The starting design is a nanobody (VHH) modelled against an AsnC family transcriptional regulator from Cupriavidus. Its CDR2 rests on a target helix, while its long CDR3 pairs with a strand near the end of the target chain. Every structure and binding outcome here comes from computation rather than experiment.

Target sequence: MPATADPTLRLDFRLTDDDLLGAMEWVLANARRTGLALQQLRFDASARHLVNATLTAADADRLHLFVRRLGNGMDVEILMADFGEDEPAADGRPGVPAAAEPELALHA

Starting design: QLQLQESGPGLVKPSETLSLTCTVSGGSVSSRGYIWGWIRQPPGKGLEWIGHILFGEITKYNPSLENRVTISVDTSKNQFSLKLSSVTAADTAVYYCARLKWASRLSVRVRVRGQGTLVTVSS

Predicted structure:
């Protein structure tokens, strides 16, 4: 959206504690305390407790703080955090194409 | 413009620890949202992800190497490092440090990398 859309985080994480409700409550409390707005949330127990979430905030610093807090939590494993802010920064070398960037699997 | 440069010994004896450092220039190793990682290419083979670090503290490692790998950040020197313990000839490869971005929860894309440094494991 070209208009003034709030910074957006697409986040995948796994709840690793037996108390799934307590772990999710902790995640949501941290999001609220950090001033994030929840846009979408999906939990799938059959996918090893995978959570897909989309969150927004008034500024990107809040999204980063939230992810850092989650990553330091004992009951959460971060699988992906896409802030949508990664621009293709050319290395400044003329004639070096930004074409096919290698994509590597995270597990074998 | 962001540039990465690997440094470290090019020859390591079997059973010892391979240690490499990546110096970041034209940007900060502390930049938010960046994933800093190590990848390698053994002779005649494709690129293999070794591991990465998010926010200088949240690490993830290739499961086939997990018990031998440590990645860390030194913000005061604008560097991040790789240690791979108990090396064998199978660890001979060109090693690259890289800025990575999530492509999915199962993959990363190499956005910027260094020139690479050959590390040979040999007696």
């Amino acid at each position: 959206m070209p208009a003034t859309a709030d910074p957006t985080l697409r986040l995948d994480f796994r709840l690793t504690d037996d108390d799934l409700l307590g772990a999710m409550e902790w995640v949501l409390a941290n999001a609220r305390r950090t001033g994030l707005a929840l846009q979408q949330l999906r939990f799938d127990a059959s996918a090893r407790h995978l959570v897909n979430a989309t969150l927004t905030a008034a500024d990107a610093d809040r999204l980063h703080l939230f992810v850092r807090r989650l990553g330091n939590g004992m009951d959460v494993e971060i699988l992906m955090a896409d802030f949508g802010e990664d621009e293709p920064a050319a290395d400044g070398r003329p004639g070096v194409p930004a074409a096919a960037e290698p994509e590597l699997a995270l597990h074998a | 413009q962001l540039q990465l440069q690997e440094s470290g010994p090019g020859l390591v004896k079997p059973s010892e620890t391979l240690s490499l450092t990546c110096t970041v220039s034209g940007g900060s190793v502390s930049s938010r949202g960046y994933i800093w990682g190590w990848i390698r290419q053994p002779p005649g083979k494709g690129l293999e992800w070794i591991g990465h670090i998010l926010f200088g503290e949240i690490t993830k490692y290739n499961p086939s190497l997990e018990n031998r790998v440590t990645i860390s950040v030194d913000t005061s020197k604008n560097q991040f490092s790789l240690k791979l313990s108990s090396v064998t000839a199978a660890d001979t490869a060109v090693y690259y440090c890289a800025r990575l971005k999530w492509a999915s929860r199962l993959s990363v894309r190499v956005r910027v990398r260094g020139q690479g440094t050959l590390v040979t494991v040999s007696s």

Residues are numbered sequentially along each chain, not by an antibody scheme. Binder F55 lies against target H64, V67, R68 and F83, and binder W102 covers target L79, M80 and A81. Farther along CDR3, L106, V108 and V110 make backbone hydrogen bonds with target L106, L104 and P102, respectively. Each mutant is made from the best design so far, called the working design.

Binder E57, in CDR2, forms a salt bridge with target R68. Is the E57I mutant worth pursuing for binding? Yes, it is predicted to bind better, and it becomes the working design. The isoleucine only grazes target R68, G71 and N72. Elsewhere, binder R109 gains a hydrogen bond to the backbone of target E101, while binder V110 and R111 lose contact with target P102 and D86, respectively. These contacts do not readily explain the gain.

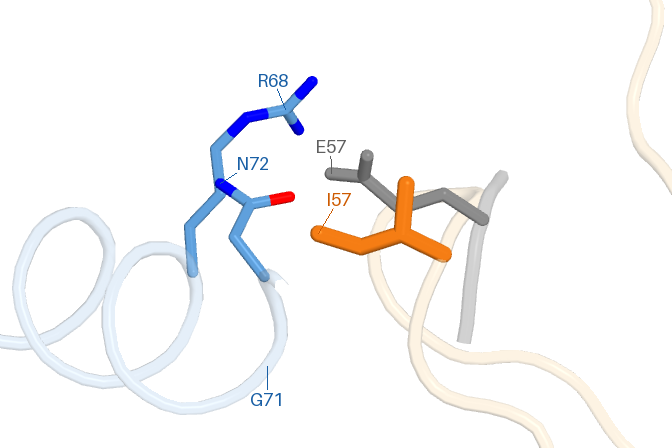
E57I beside target R68, G71 and N72, with the old side chain gray, the new one orange and target residues blue. These views use one predicted model apiece and draw its polar contacts as dashes; the text follows the consensus of the predictions, so the two can differ.

In CDR3, binder A103 rests against target E103. Suppose A103R were present: would the nanobody become a poorer binder? No, the prediction is a better one, and the change is kept. The arginine adds a salt bridge to that glutamate, although binder R105 loses its own with target D12. A side chain capable of polar contact probably suits this acidic neighbor better than a methyl group does.

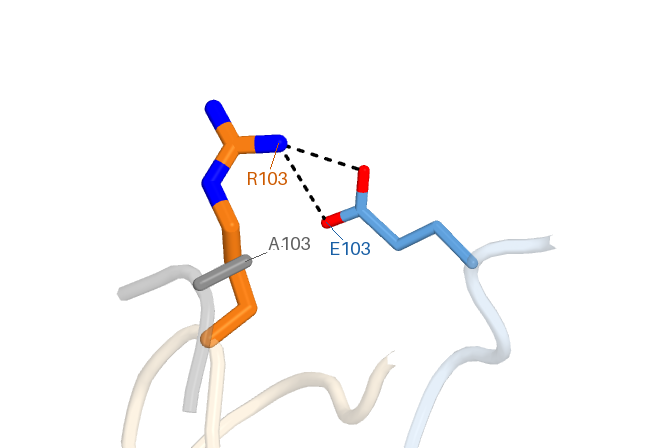
A103R with target E103.

Binder V112, later in CDR3, has no consistent contact with the target. Does V112D hurt or help binding? Neither, in the prediction, so the working design keeps valine. The aspartate finds no steady partner either, and a new contact between binder L47 and target L104 brings no evident benefit. The position seems to lie outside the interface.

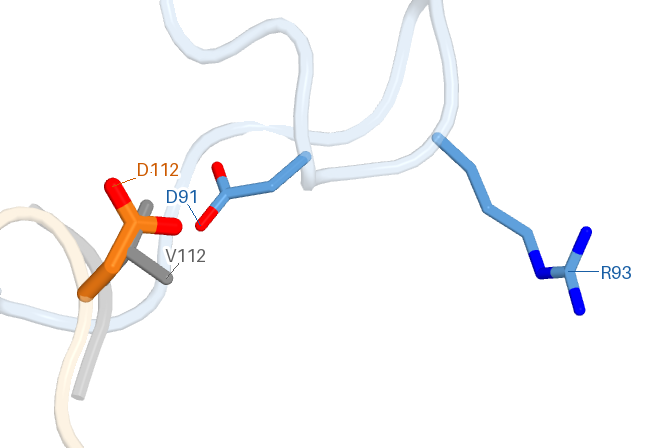
V112D with target D91 and R93.

The ring of binder F55 nestles among target H64, V67, R68 and F83. Does F55R compromise recognition of the target? Yes, predicted recognition is badly compromised, and phenylalanine stays. The arginine gives up that packing and puts its positive charge near target R68. Lost hydrophobic contact and charge repulsion probably both contribute.

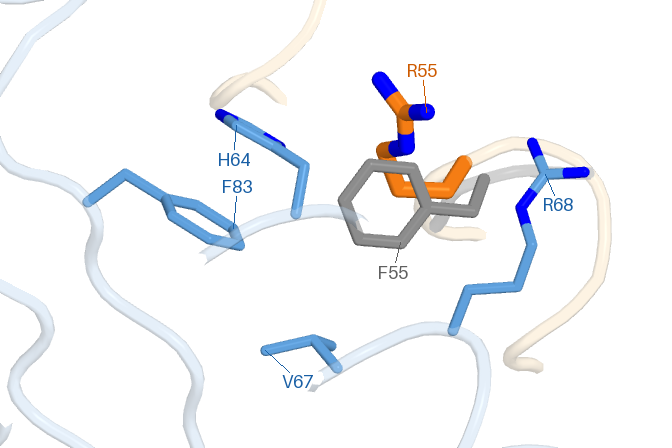
F55R among target H64, V67, R68 and F83.

In the working design, R32 of CDR1 leans on target H64. Before R32G goes on the order sheet, does it hurt binding? No, it is predicted to help, and it is carried forward. Glycine only brushes target H64 and E85, while binder R111 regains a salt bridge with target D86. Removing the long side chain may relieve crowding or let the loop take a more comfortable shape.

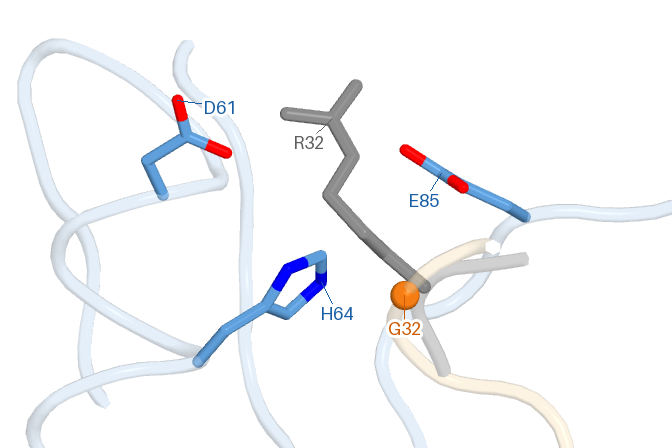
R32G with target D61, H64 and E85.

Binder I58, in CDR2, fits against target V67, G71 and I78. Is I58Y worth pursuing? No, its modelled binding is far worse, and it is set aside. The tyrosine lies against target R68 and G71 and hydrogen bonds to target N72 and the R68 backbone, but it leaves target V67 and I78. Binder F55 also loses target F83. The new polar bonds apparently cannot repay the lost hydrophobic fit.

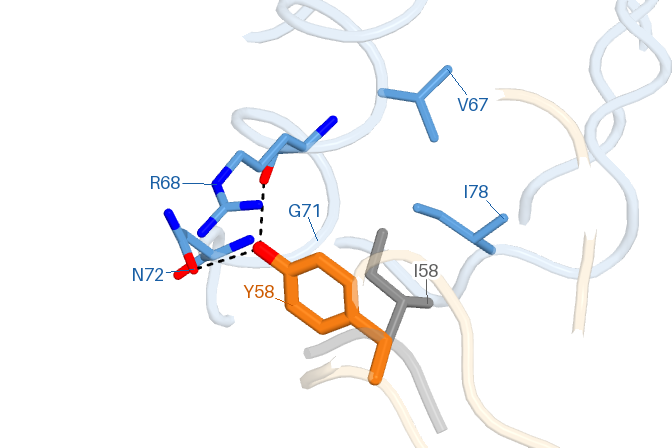
I58Y with target V67, R68, G71, N72 and I78.

Binder G32 now makes only glancing contact with target H64 and E85. Would G32L make the nanobody a poorer binder? Yes, a much poorer one by prediction, so glycine remains. Leucine settles against target H64, and the salt bridge from binder R111 to target D86 disappears. Arginine here showed the same pattern, which suggests that small size or backbone freedom matters more than touching the histidine.

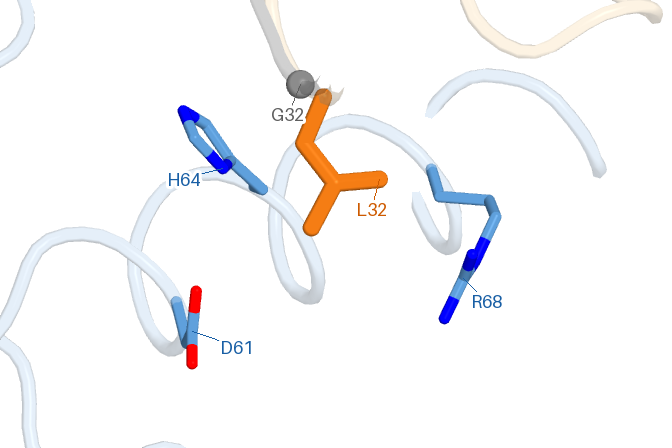
G32L with target D61, H64 and R68.

Binder L106 pairs through its backbone with the target's own L106. Does L106F hurt or help? Neither: computed binding is about the same, and leucine is retained. Phenylalanine preserves the backbone hydrogen bond, and binder R105 recovers its salt bridge with target D12. A contact made through the main chain plausibly leaves some freedom in the side chain.

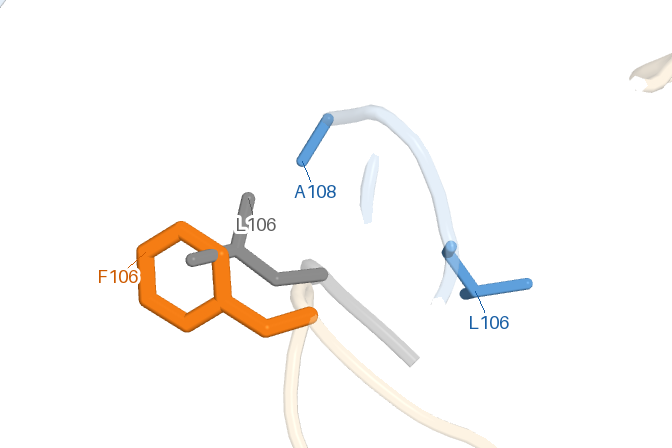
Binder L106F beside target L106 and A108.

Binder R99, near the start of CDR3, makes no lasting contact with the target. Does R99G compromise recognition? Yes, predicted recognition falls sharply, and the change is dropped. Glycine has no steady partner either. Binder K101 loses its salt bridge with target D82, while binder Y34 and I57 pick up contacts. Direct contacts explain little here, but the arginine may support the shape of CDR3, which glycine could loosen.

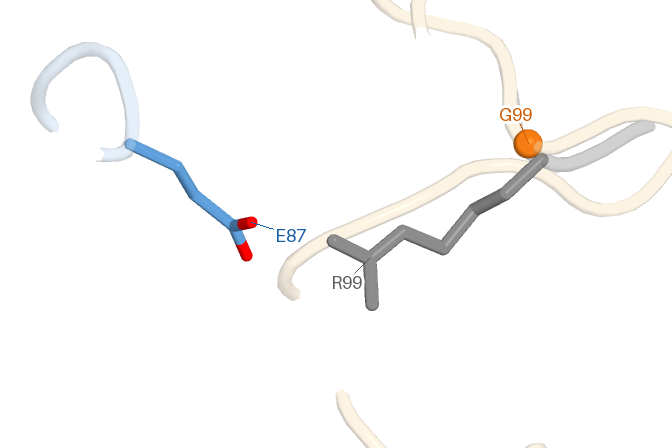
R99G with target E87.

In CDR2, binder L54 lightly touches target V67 and A81. Before ordering L54Q, should we expect it to hurt binding? Yes, modelled binding suffers, so leucine stays. Glutamine hydrogen bonds to the backbone of target A81, but binder W102 loses its contact with that residue, and binder I58 loses target V67. Despite some gains elsewhere, a polar group here seems to disturb the hydrophobic packing around it.

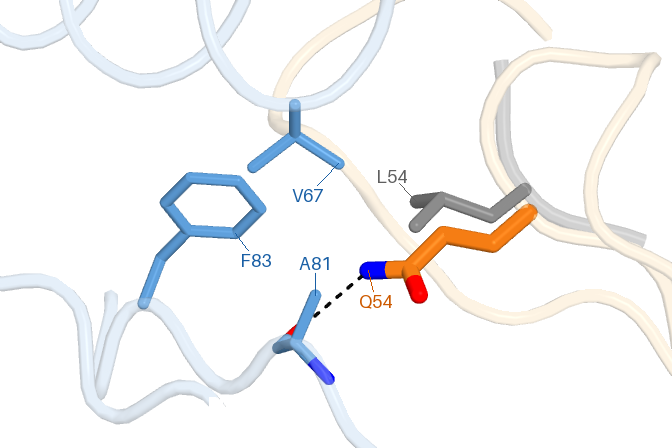
L54Q with target V67, A81 and F83.

Binder F55 still spans target H64, V67, R68 and F83. Is F55N a mutant to pursue? No, it is predicted to bind far worse and is not kept. Asparagine replaces the ring's packing with a hydrogen bond to the backbone of target V67. Binder I58 also loses target V67 and I78, and binder K60 loses its salt bridge with target E77. Since charged and neutral replacements both fare badly, the large hydrophobic ring is probably what matters.

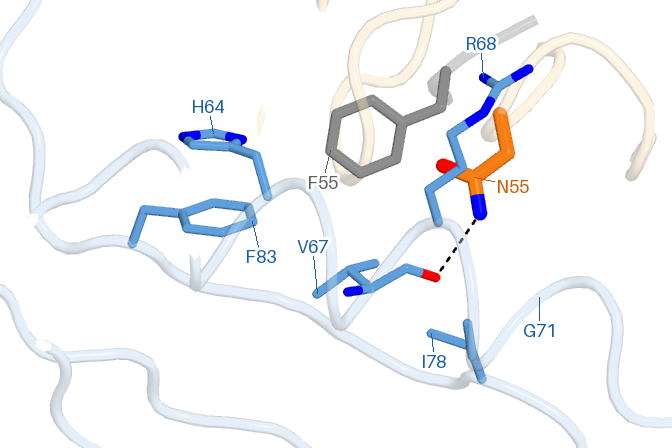
F55N with target H64, V67, R68, G71, I78 and F83.

Binder W102, in CDR3, lies over target M80 and A81 and hydrogen bonds to the backbone of target L79. Suppose W102M were present: would binding be poorer? Yes, far poorer in the prediction, and tryptophan is retained. Methionine holds on to target M80 alone, and binder R111 loses target E101. Tryptophan offers a broad flat surface together with a hydrogen bond donor, a likely reason that hydrophobicity alone falls short.

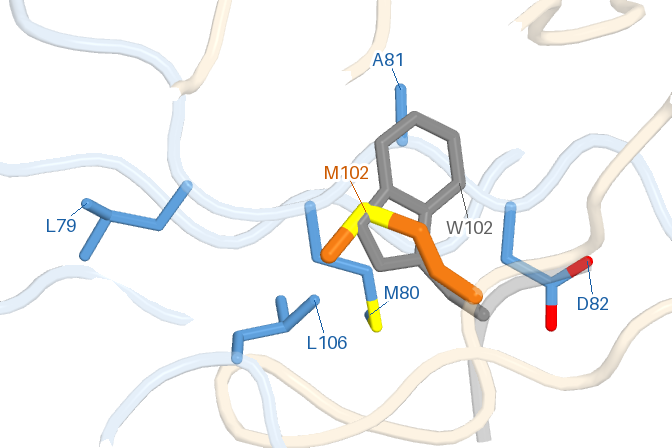
W102M with target L79, M80, A81, D82 and L106.

Nearby, binder S104 just skims target M80 and L106. Does S104F hurt or help binding? It is predicted to hurt a great deal, so serine stays. For all its size, the phenylalanine makes only faint contact with target M80 and E103, and binder R105 gains a salt bridge with target D12. The contacts do not account for the drop, though the loop may have trouble accommodating a ring.

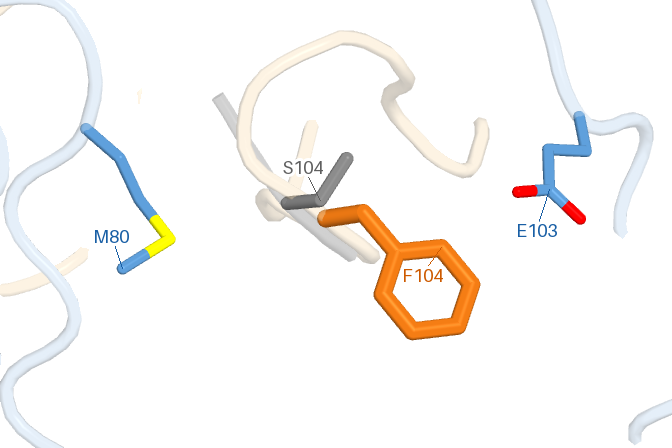
S104F with target M80 and E103.

In the working design, binder V110 makes a backbone hydrogen bond with target P102 and sits against target P102 and L104. Does V110Q compromise recognition? Yes, computed recognition is worse, and the mutant is left behind. Glutamine keeps only the contact with target L104, and neighboring binder R111 loses its salt bridges with target D86 and E101. Valine, hydrophobic and well suited to strands, may hold this end of the pairing in place.

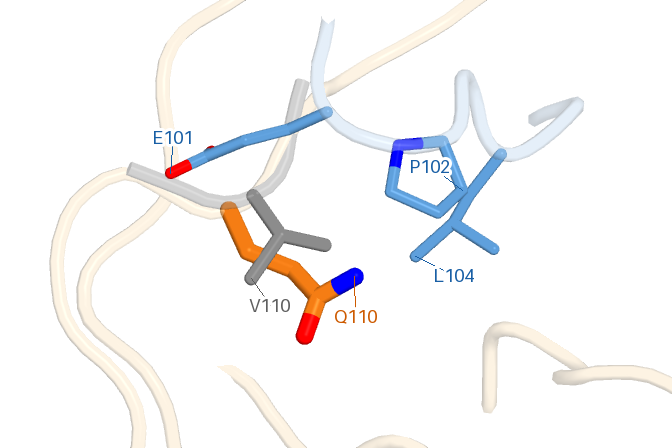
V110Q with target E101, P102 and L104.

Binder R103 rests on target E103 and forms a salt bridge with it. Before R103S goes on order, does it hurt binding? No, it is essentially neutral in the prediction, and the working design keeps arginine. Serine hydrogen bonds to the same glutamate. Binder R109 gains a salt bridge with target E101 as binder R111 loses one with target D86. The position appears to benefit from a polar contact without requiring a positive charge.

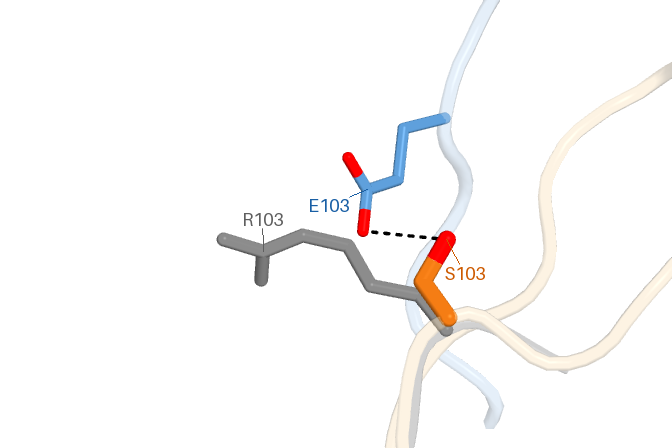
R103S with target E103.

Binder K60, in CDR2, pairs its charge with target E77. Is K60Y worth pursuing for binding? No, it is expected to bind worse, so lysine remains. Tyrosine trades the salt bridge for a hydrogen bond to the backbone of target I78, and binder I58 comes away from target V67 and I78. The cost could lie in the missing charge pair, the disturbed packing or both.

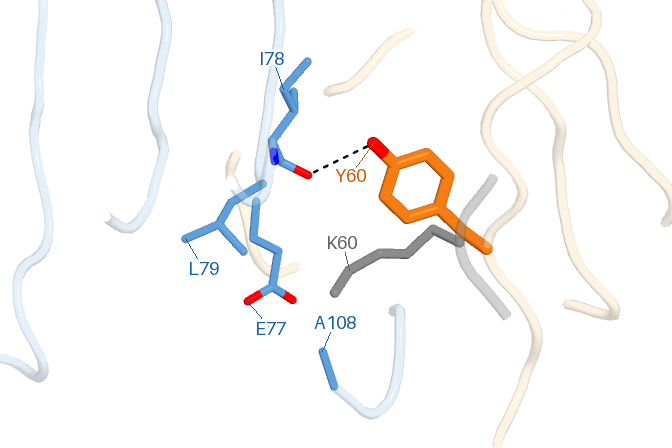
K60Y with target E77, I78, L79 and A108.

In the middle of the paired CDR3 strand, binder V108 bonds to the backbone of target L104 and presses against target L106. Would V108D make this a poorer binder? Yes, a far poorer one by prediction, and it is discarded. The mutant cannot be placed reliably on the target, so its contacts are unknown. Aspartate generally suits strands poorly and would put a charge beside a leucine, either of which might undo the pairing.

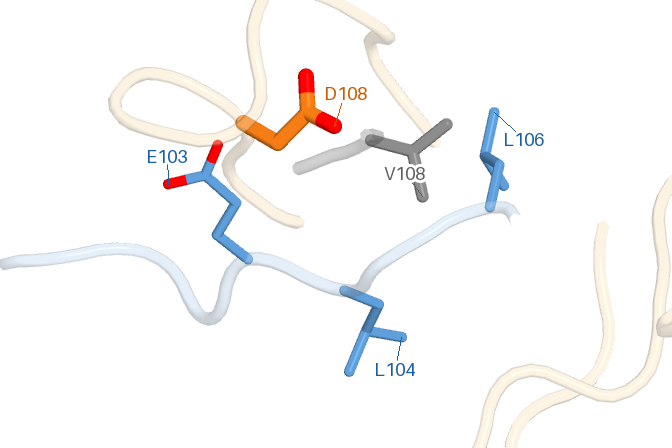
V108D laid onto the working design's pose, with target E103, L104 and L106.

Next door, binder S107 touches target E103 and hydrogen bonds to it. Does S107M hurt or help? Neither, as modelled binding is about level, and serine is kept. Methionine gives up the hydrogen bond but stretches along target E103, L104 and A105. The added packing may roughly offset the lost polar contact.

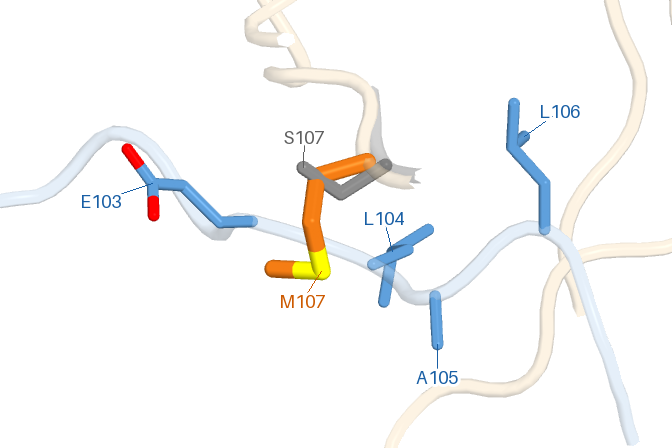
S107M with target E103, L104, A105 and L106.

Back in CDR2, binder I58 is tucked against target V67, G71 and I78. Does I58F compromise recognition? Yes, predicted recognition is worse, and isoleucine stays. The ring lies against target R68, G71 and N72, leaving target V67 and I78 just as tyrosine did. That shared shift suggests the spot fits a compact branched side chain better than an aromatic one.

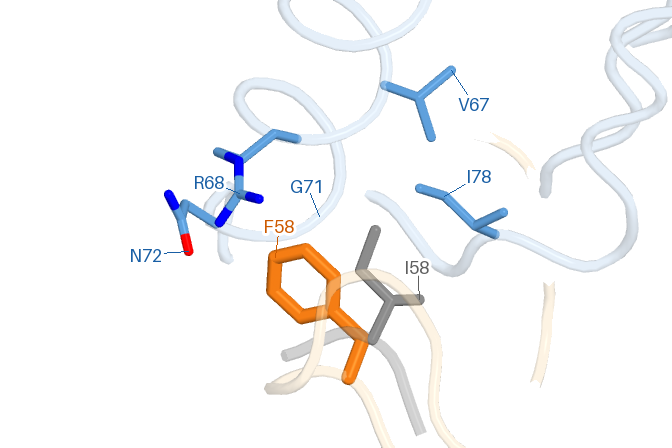
I58F with target V67, R68, G71, N72 and I78.

The best design overall carries R32G, E57I and A103R. It is predicted to bind far better than the starting design, and its interface is modelled with confidence.

Final design: QLQLQESGPGLVKPSETLSLTCTVSGGSVSSGGYIWGWIRQPPGKGLEWIGHILFGIITKYNPSLENRVTISVDTSKNQFSLKLSSVTAADTAVYYCARLKWRSRLSVRVRVRGQGTLVTVSS

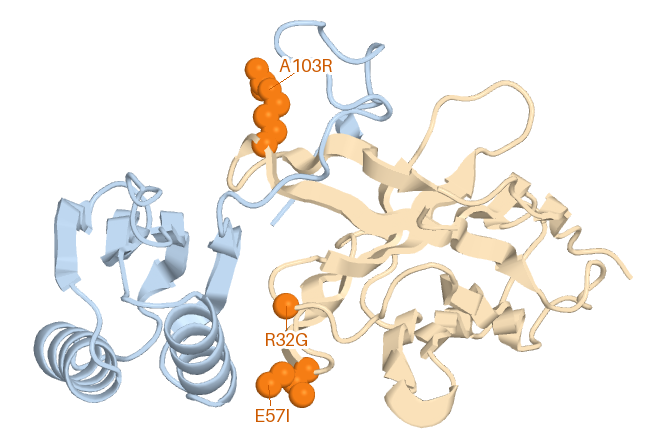
The whole final complex, with the target pale blue, the binder pale orange and the side chains that differ from the start as orange spheres.

The predictions favor a binder that holds both the target's helix and its neighboring strands. On the helix side, that means an aromatic F55 against target H64, V67, R68 and F83, a branched I58 reaching target V67 and I78, a nonpolar L54, and a positive K60 opposite target E77. In CDR3, they favor W102 over target L79 to A81, with hydrophobic V108 and V110 pairing along target P102 to L106. Around that core, they prefer glycine at binder position 32, isoleucine over glutamate at 57, and a polar partner for target E103 at 103, whether arginine or serine.

Binder positions 106, 107 and 112 tolerate the replacements tried. The predictions argue against bulk at 32 or 104, aromatic rings at 58, and glycine in place of R99, even though that arginine has no steady target contact. Above all, they disfavor polar or charged side chains at the hydrophobic anchors, even when the exchange brings a new hydrogen bond.